The surface covered by the binder is built from several β-strands, their neighbouring loops and a short helical turn. It belongs to an organic solvent tolerance-like N-terminal domain-containing protein from an unclassified Asticcacaulis, and the sequence used may represent a single domain. All structures and outcomes here are computed predictions, none of them tested by experiment.

Target sequence: MTIILAALLSLTACKPAQTVTHPSAQADASSATAPNLTAPSLAAQKPAAKTFVINELNDDDGDIMGCTTMLTRASGGRDIFREDGVDSGAKGFLRIDGKLMRVDLTGISRDNDSTGTRLFSDATGRLTVKEAYVVGAAHQESDSVEMTGNLTVTWDGVTQSVAFAGGTAC

Starting sequence of the 80-residue minibinder: NDEIVTEEEFLKFIEKYFHFFYDQYLRRKDDGESEEERLRRMFKLYRKFFQKRYGVDFEGSDDELFELFKEFFRELRRNQ

Structure prediction before any mutation:
């Protein structure tokens, strides 16, 4: 007998906000400015903002209790991200400005059998890691797969992206 | 369980996961690092992996186990 399992959407009518639009565009830029052609975009590049450094991990960093993922920069070097686990309850470890940080897996989205995305966040939401991966060669004897992709790390509103290589062994 | 800590079982575990750790070894290039320093770091990660996965630690001094690891890893590497 069929037990209902409806994806009943309970949705409210989304009314477009009565919009208030201002074309407040009009720049004061009366463009009568000197023909200094150097792009003034330099000011946008300097937002007195902090940046951060994604460091390599120490050999002892991270608790490893289950399936293990180890990722380096695509250019090589030591790990910059390690994961313990592969599904709910999985954890990730990285260093930001020298400090070891822990994040938890919060979402998984698969595009197909070999590509997908894993999302991680710390408890406060100030640190997030998006791992967009491509699965490479599989090694049946060690229950492992190779991986490449990009890590997109957001810390306190600032975002960096790093190409990675590595793998997962179970 | 006693067999998991024997030298023979230690070497079997190294062989089983060789491809995973060899890929890590290849990616862990570090210009100022000697081969032995790199192998010792890999040995630490490998021990941590075994301990967590199988619930046991290896018996024997770290130096003895590292020498076994180093020689066997090099042997497996030559057979690539």
């Amino acid at each position: 007998m069929t037990i209902i399992l409806a994806a009943l959407l309970s949705l409210t009518a989304c009314k477009p906000a009565q919009t208030v639009t201002h074309p407040s565009a009009q720049a004061d830029a009366s463009s009568a400015t000197a023909p200094n052609l150097t792009a003034p975009s330099l000011a946008a590049q300097k937002p007195a903002a902090k940046t951060f450094v994604i460091n390599e991990l120490n050999d002892d960093d991270g608790d490893i209790m289950g399936c293990t993922t180890m990722l380096t920069r695509a250019s090589g070097g030591r790990d910059i991200f390690r994961e313990d686990g592969v599904d709910s309850g999985a954890k990730g470890f990285l260093r930001i400005d020298g400090k070891l940080m822990r994040v938890d897996l919060t979402g998984i989205s698969r595009d197909n059998d070999s590509t997908g995305t894993r999302l991680f966040s710390d408890a406060t939401g100030r640190l997030t890691v998006k791992e967009a991966y491509v699965v490479g060669a599989a090694h049946q004897e060690s229950d492992s797969v190779e991986m490449t992709g990009n890590l997109t790390v957001t810390w306190d509103g600032v975002t960096q992206s790093v190409a990675f290589a590595g793998g997962t062994a179970c | 369980n006693d067999e998991i800590v024997t030298e023979e079982e230690f070497l079997k575990f190294i062989e089983k996961y060789f491809h995973f750790f060899y890929d890590q070894y290849l990616r862990r290039k570090d210009d100022g690092e000697s081969e032995e320093e790199r192998l010792r770091r890999m040995f630490k990660l490998y021990r941590k992996f075994f301990q967590k996965r199988y619930g046991v630690d290896f018996e024997g001094s770290d130096d003895e186990l590292f020498e076994l690891f180093k020689e066997f890893f090099r042997e497996l590497r030559r057979n690539q």

The starting design cannot be placed on the target with confidence. Each step introduces mutations into the parent sequence, meaning the best binder design so far, and is judged against that parent.

Step 1 combines p.His19Ser in helix 1 with p.Leu45Asn in helix 2, and the result is a predicted loss. Neither design has a reliable binding mode, so contacts cannot explain the difference. The starting design remains the parent sequence.

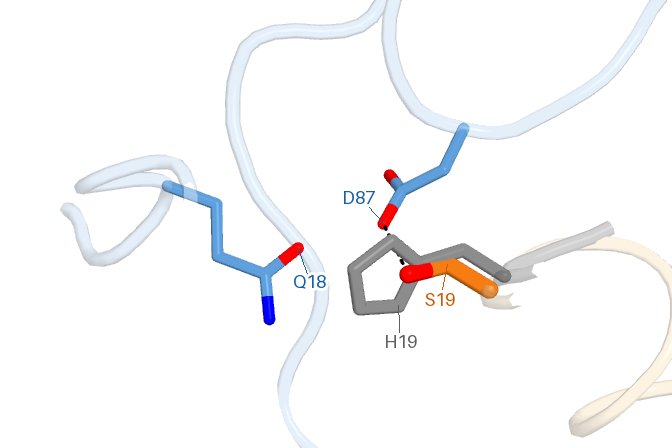
p.His19Ser near target Gln18 and Asp87, with the old binder laid onto the new pose; in the close-ups, old side chains are gray, new ones orange and target residues blue. In every panel, a dashed line is a polar contact in that particular model; the description keeps to bonds found in a majority of the models.

In step 2, p.His19Asp and p.Arg41Tyr give a design that is expected to be a stronger binder. A defined pose emerges, in which the binder's Asp19 rests against target His139, while its Tyr41, in helix 2, packs on target Asp59 and hydrogen-bonds to target Arg82. Exchanging a positive charge for an aromatic ring with a hydroxyl plausibly suits a site containing arginine, although the credit cannot be divided between the mutations. Both are carried forward.

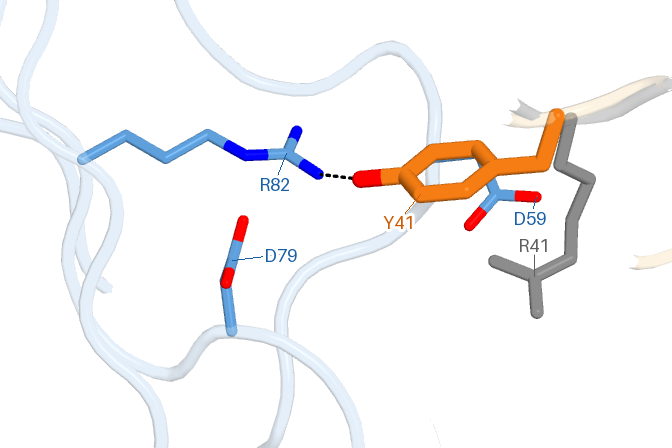
p.Arg41Tyr with target Asp59, Asp79 and Arg82, the old binder laid onto the new pose.

Step 3, p.Arg53Lys in helix 2, leaves predicted binding essentially unchanged. Like the arginine, the lysine lies against target Cys170 and hydrogen-bonds to its backbone, so either long, basic side chain seems to serve. The mutation is not retained.

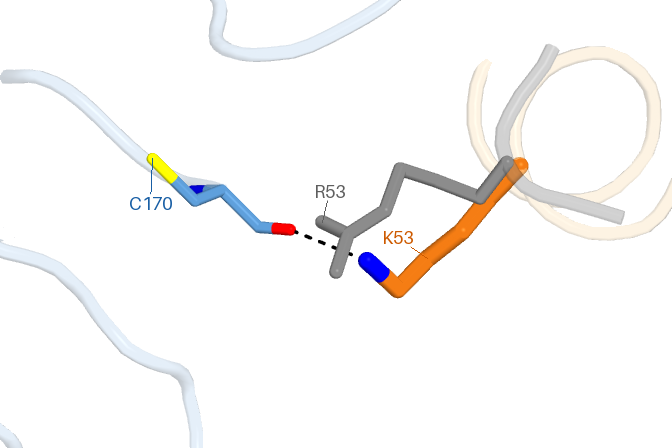
p.Arg53Lys beside target Cys170.

Step 4 pairs p.Arg28Ala in helix 1 with p.Arg53Lys and yields a large predicted gain. The binder's Arg28 forms a salt bridge with target Asp59 but also presses against the like-charged target Arg78. Alanine only grazes target Gly77 and Arg78, and the binder's Tyr41 now packs on that arginine and hydrogen-bonds to target Asp79. Since p.Arg53Lys alone is neutral and again preserves its contacts, the gain probably comes from position 28, where relief of repulsion and crowding appears to outweigh the salt bridge. Both mutations enter the parent sequence.

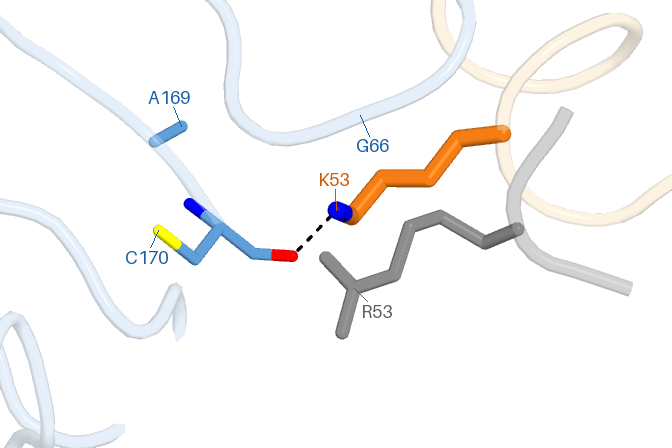
p.Arg53Lys with target Gly66, Ala169 and Cys170.

With p.Asp19Ser and p.Glu33Asn, step 5 is expected to produce a weaker binder. The serine stays against target His139, with a hydrogen bond to target Glu141 replacing the aspartate's bond to target Ser142. In the binder's loop, Glu33 forms a salt bridge with target Arg78, whereas the neutral asparagine makes no lasting contact. Losing this charge pair is a plausible cause, though it is not tested alone. Neither mutation is kept.

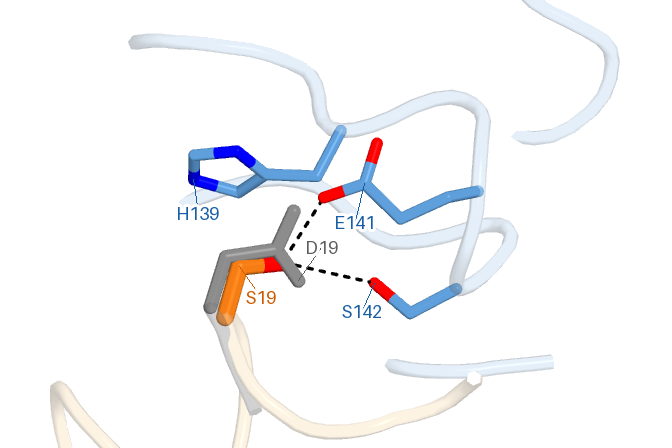
p.Asp19Ser among target His139, Glu141 and Ser142.

Step 6 introduces p.Gln24Ile in helix 1, at a large predicted loss. Both side chains pack on target Met70, but only glutamine can hydrogen-bond to target Asp79. New contacts elsewhere, between binder Ala28 and target Arg78 and a salt bridge from binder Lys44 to target Asp59, do not compensate. A nonpolar group probably leaves the target's carboxylate poorly satisfied, and the parent keeps Gln24.

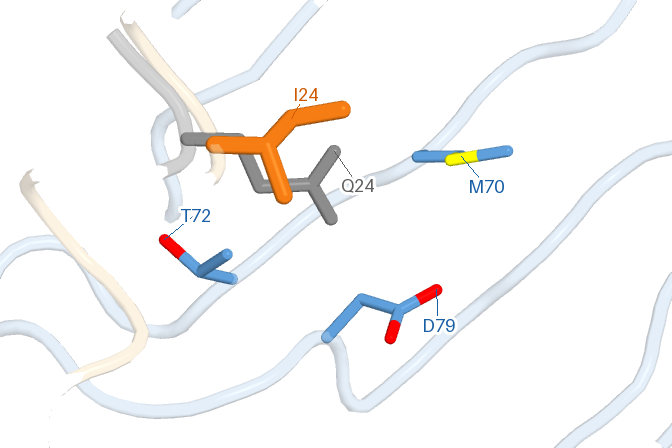
p.Gln24Ile with target Met70, Thr72 and Asp79.

In step 7, p.Phe20Tyr in helix 1 and p.Lys44Arg in helix 2 together bring a predicted loss. The tyrosine keeps the phenylalanine's packing on target Ser144, Gly167, Thr168 and Ala169, and adds hydrogen bonds to the backbone of target Thr68 and Gly167. The arginine adds a salt bridge to the existing contact with target Asp59. These additions do not explain the outcome, although burying a hydroxyl can cost more than its bonds return. The pair is discarded.

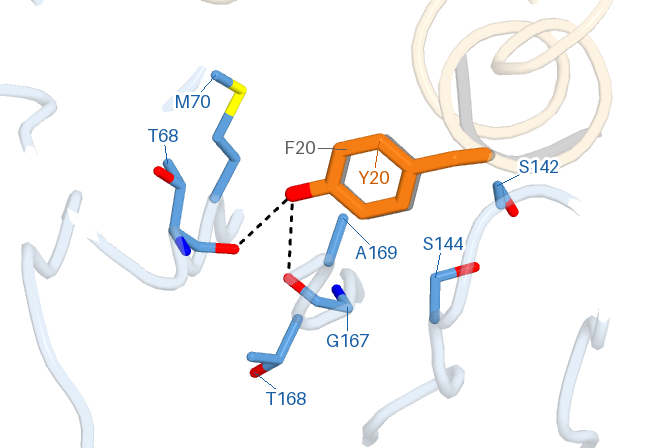
p.Phe20Tyr with target Thr68, Met70, Ser144 and Gly167 to Ala169.

Step 8 makes p.Asp23Glu in helix 1 and p.Tyr41Gln, and the design is expected to be a much weaker binder. The binder's position 23 remains acidic and close to the like-charged target Glu146. At its position 41, glutamine still packs on target Asp59 and Arg78 and hydrogen-bonds to the latter, but the tyrosine's bonds to target Asp79 and Arg82 disappear. That broken network is the likelier cause, although the mutations are not separated. The parent sequence stands.

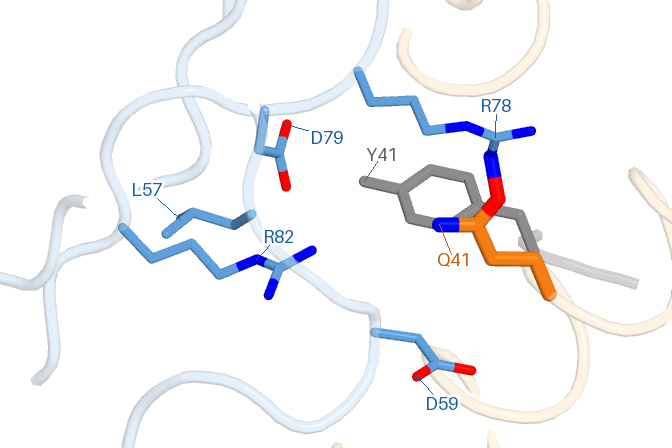
p.Tyr41Gln with target Leu57, Asp59, Arg78, Asp79 and Arg82.

For p.Ala28Pro, step 9, the outcome is a predicted loss. The proline only skims the target loop from Ser75 to Gly77, while binder Gln24 loses its packing on target Met70 and binder Arg27 its hydrogen bond to target Thr72. Proline lacks the backbone NH that supports a helix and may distort this part of helix 1. It is not adopted.

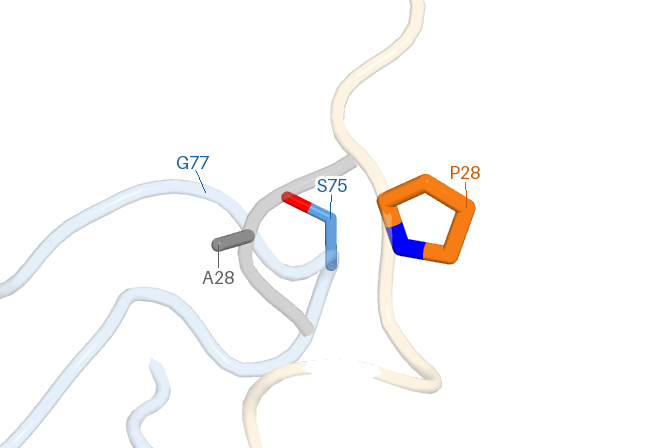
p.Ala28Pro near target Ser75 and Gly77, with the old binder laid onto the new pose.

Step 10, p.Asp19Glu with p.Asp23Ser, gives no appreciable predicted gain or loss. The glutamate still packs on target His139 and now hydrogen-bonds to it, while the bond to target Ser142 is lost. The serine replaces a like-charge approach to target Glu146 with a hydrogen bond. This looks favourable, but the pose also shifts, and the effects may cancel. Both aspartates stay in the parent.

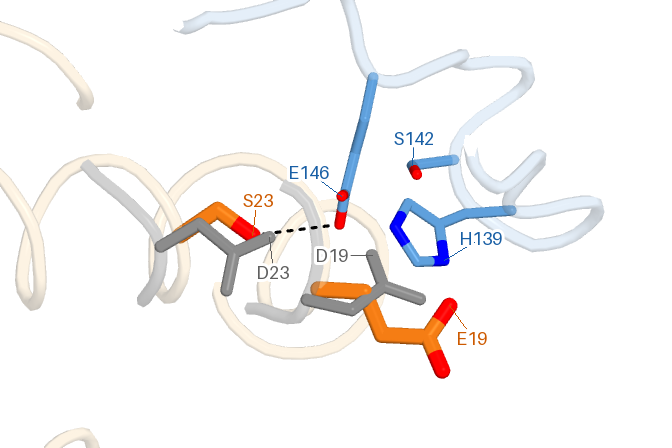
p.Asp19Glu and p.Asp23Ser with target His139, Ser142 and Glu146.

Step 11 introduces p.Ala28Leu, which is expected to make a stronger binder. Where alanine hardly reaches the target, leucine packs on target Arg78, although binder Gln24 loses its contact with target Met70. Leucine favours helices and can lie along an arginine's aliphatic stem without adding positive charge, which would explain its advantage over the other residues tried here. Leu28 joins the parent sequence.

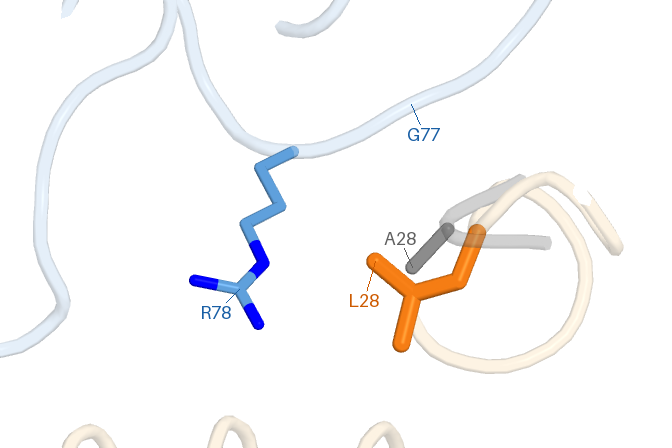
p.Ala28Leu beside target Gly77 and Arg78.

A predicted loss follows p.Ile14Met and p.Asp31Asn, both in helix 1, in step 12. The binder's position 14 makes no steady contact with the target in either form, and its new Asn31 only brushes target Glu56. Binder Phe49 gains packing on target Ala169. The contacts do not account for the result, which might instead reflect the binder's own fold. Neither mutation is carried forward.

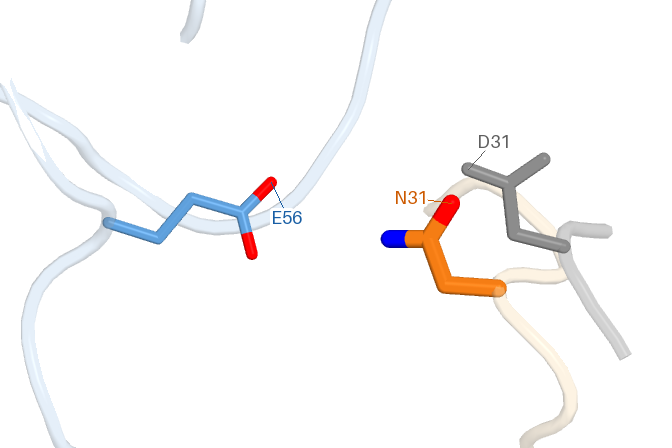
p.Asp31Asn near target Glu56.

Step 13 tests p.Lys44Arg alone, and predicted binding is about the same. Both side chains pack on target Asp59, and this time the arginine forms no salt bridge. This tolerance points to p.Phe20Tyr as the liability in step 7, with the caveat that the parent has since changed. Lys44 is retained.

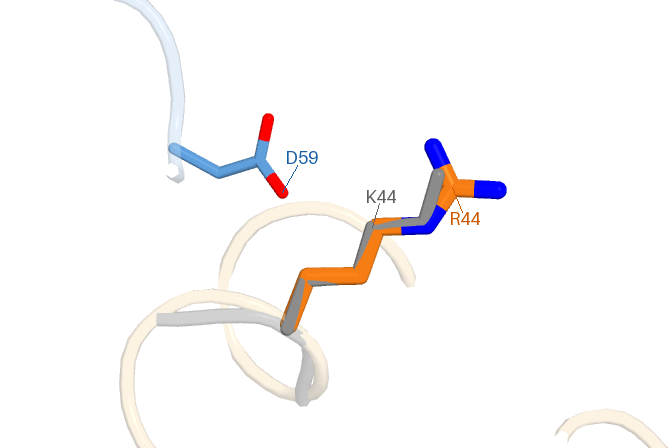
p.Lys44Arg beside target Asp59.

In step 14, p.Asp23Lys and p.Arg27Thr, both in helix 1, are expected to give a weaker binder. The lysine removes the like charge near target Glu146, but merely packs on that residue and gives up the aspartate's hydrogen bond to target His139. The threonine keeps the backbone bond to target Gly77 and touches target Thr72 and Gly76, yet lacks the arginine's hydrogen bond to Thr72 and its reach to target Ala165 and Gly166. Binder Tyr17 also loses its hold on target Ala169 and Cys170, while binder Phe21 and Phe49 gain packing on target Met70 and Ala169, respectively. Either mutation could be responsible, and both are dropped.

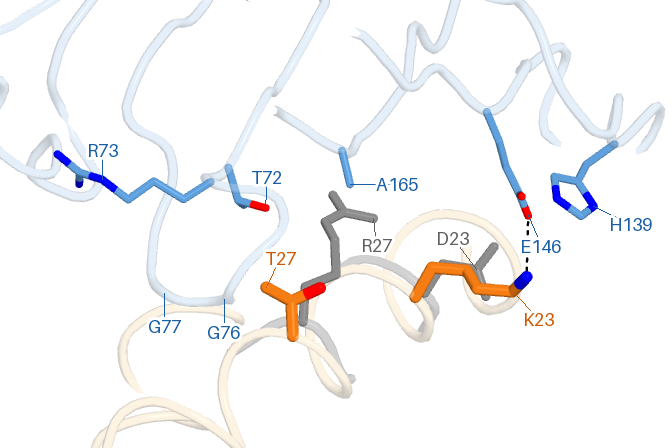
p.Arg27Thr and p.Asp23Lys with target Thr72, Gly76, Gly77, His139, Glu146 and Ala165.

Step 15 applies p.Gln24Ile to the parent now carrying Leu28, and the predicted loss is large. The isoleucine packs on target Met70, but the hydrogen bond to target Asp79 is gone. The pose shifts, binder Tyr41 loses its bonds to the target's Asp79 backbone and Arg82, and binder Lys48 moves from target Ile64 to Asp60. Seen in both backgrounds, the penalty suggests that the glutamine's polar contact helps seat the binder. Gln24 stays.

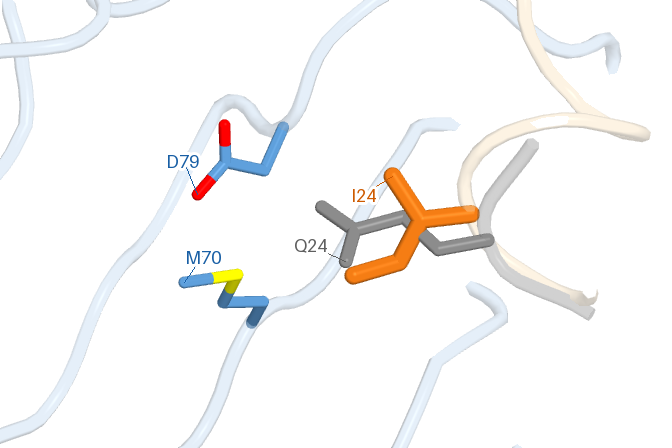
p.Gln24Ile with target Met70 and Asp79.

Step 16 combines p.Lys48Glu and p.Phe49Ala in helix 2, producing what is expected to be a far weaker binder. In the parent, Lys48 hydrogen-bonds to the backbone of target Asp60 and Gly62 and packs on target Ile64, while Phe49 covers target Ile64 and Thr68. The variant can no longer be positioned reliably. Placing a negative charge by an acidic loop and removing an aromatic ring could each contribute. The parent sequence is unchanged.

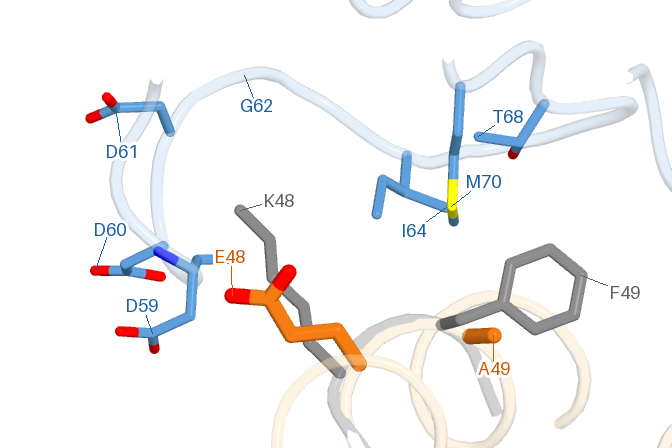
p.Lys48Glu and p.Phe49Ala with target Asp59 to Gly62, Ile64, Thr68 and Met70, the variant laid onto the earlier design's pose.

In step 17, p.Phe49Trp delivers a predicted gain. Tryptophan preserves the packing on target Ile64 and Thr68 and adds a hydrogen bond to the backbone of target Gly66, which its indole NH can donate and a phenyl ring cannot. Binder Tyr17, Phe20 and Lys48 gain packing on target Cys170, Met70 and Asp60, respectively, while binder Lys16 leaves target Glu141 and binder Lys48 and Lys52 leave target Ile64. A large ring with a donor seems well matched to this site, and Trp49 is carried forward.

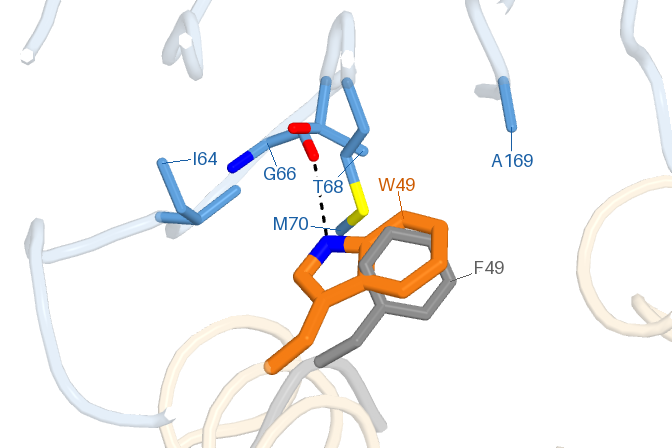
p.Phe49Trp with target Ile64, Gly66, Thr68, Met70 and Ala169.

Step 18, p.Lys53Tyr, makes no clear difference to predicted binding. The lysine by now has only glancing contact with the target, whereas tyrosine packs on target Gly66 and Cys170. Binder Tyr41 gains a hydrogen bond to target Asp79, but binder Phe20 and Lys48 lose their packing on target Met70 and Asp60, so the changes may offset one another. The parent keeps Lys53.

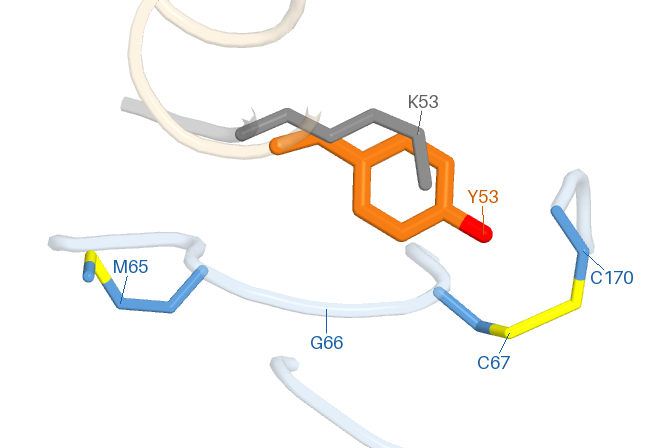
p.Lys53Tyr with target Met65, Gly66, Cys67 and Cys170.

The best design overall is that of step 17, carrying p.His19Asp, p.Arg28Leu, p.Arg41Tyr, p.Phe49Trp and p.Arg53Lys. It is expected to be a far stronger binder than the starting design, and its interface is predicted with confidence.

Final sequence: NDEIVTEEEFLKFIEKYFDFFYDQYLRLKDDGESEEERLRYMFKLYRKWFQKKYGVDFEGSDDELFELFKEFFRELRRNQ

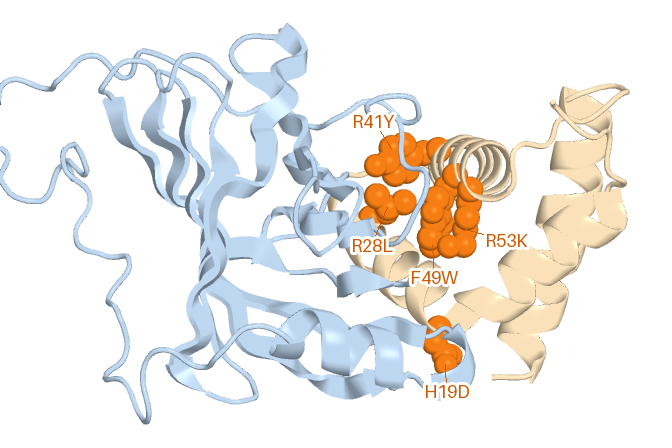
The whole final complex, with the target in pale blue, the binder in pale orange and side chains that differ from the start as orange spheres.

On this target, the predictions favour aromatic packing combined with well-placed hydrogen bonds. The binder's Phe20 covers target Met70, Ser144 and Gly167 to Ala169, its Tyr17 lies on target Ala169 and Cys170, and its Trp49 packs on target Ile64 and Thr68 while bonding to the Gly66 backbone. The charged patch formed by target Asp59, Arg78, Asp79 and Arg82 is best served by a polar glutamine at binder position 24, a tyrosine at 41 and an uncharged leucine at 28, with binder Leu45 packed alongside and binder Glu33 pairing with Arg78. Long, basic side chains appear to suit binder position 27, which reaches across target Thr72, and position 48, which meets the acidic loop at target Asp60. Binder positions 44 and 53 tolerate the alternatives tried, and position 23 remains unresolved.

The predictions argue against arginine or proline at binder position 28 and isoleucine at 24. With less certainty, because these mutations come in pairs, they also disfavour a hydroxyl on the ring at 20, shortening 27, neutralising 33, losing the ring at 41 or 49, and placing an acid at 48.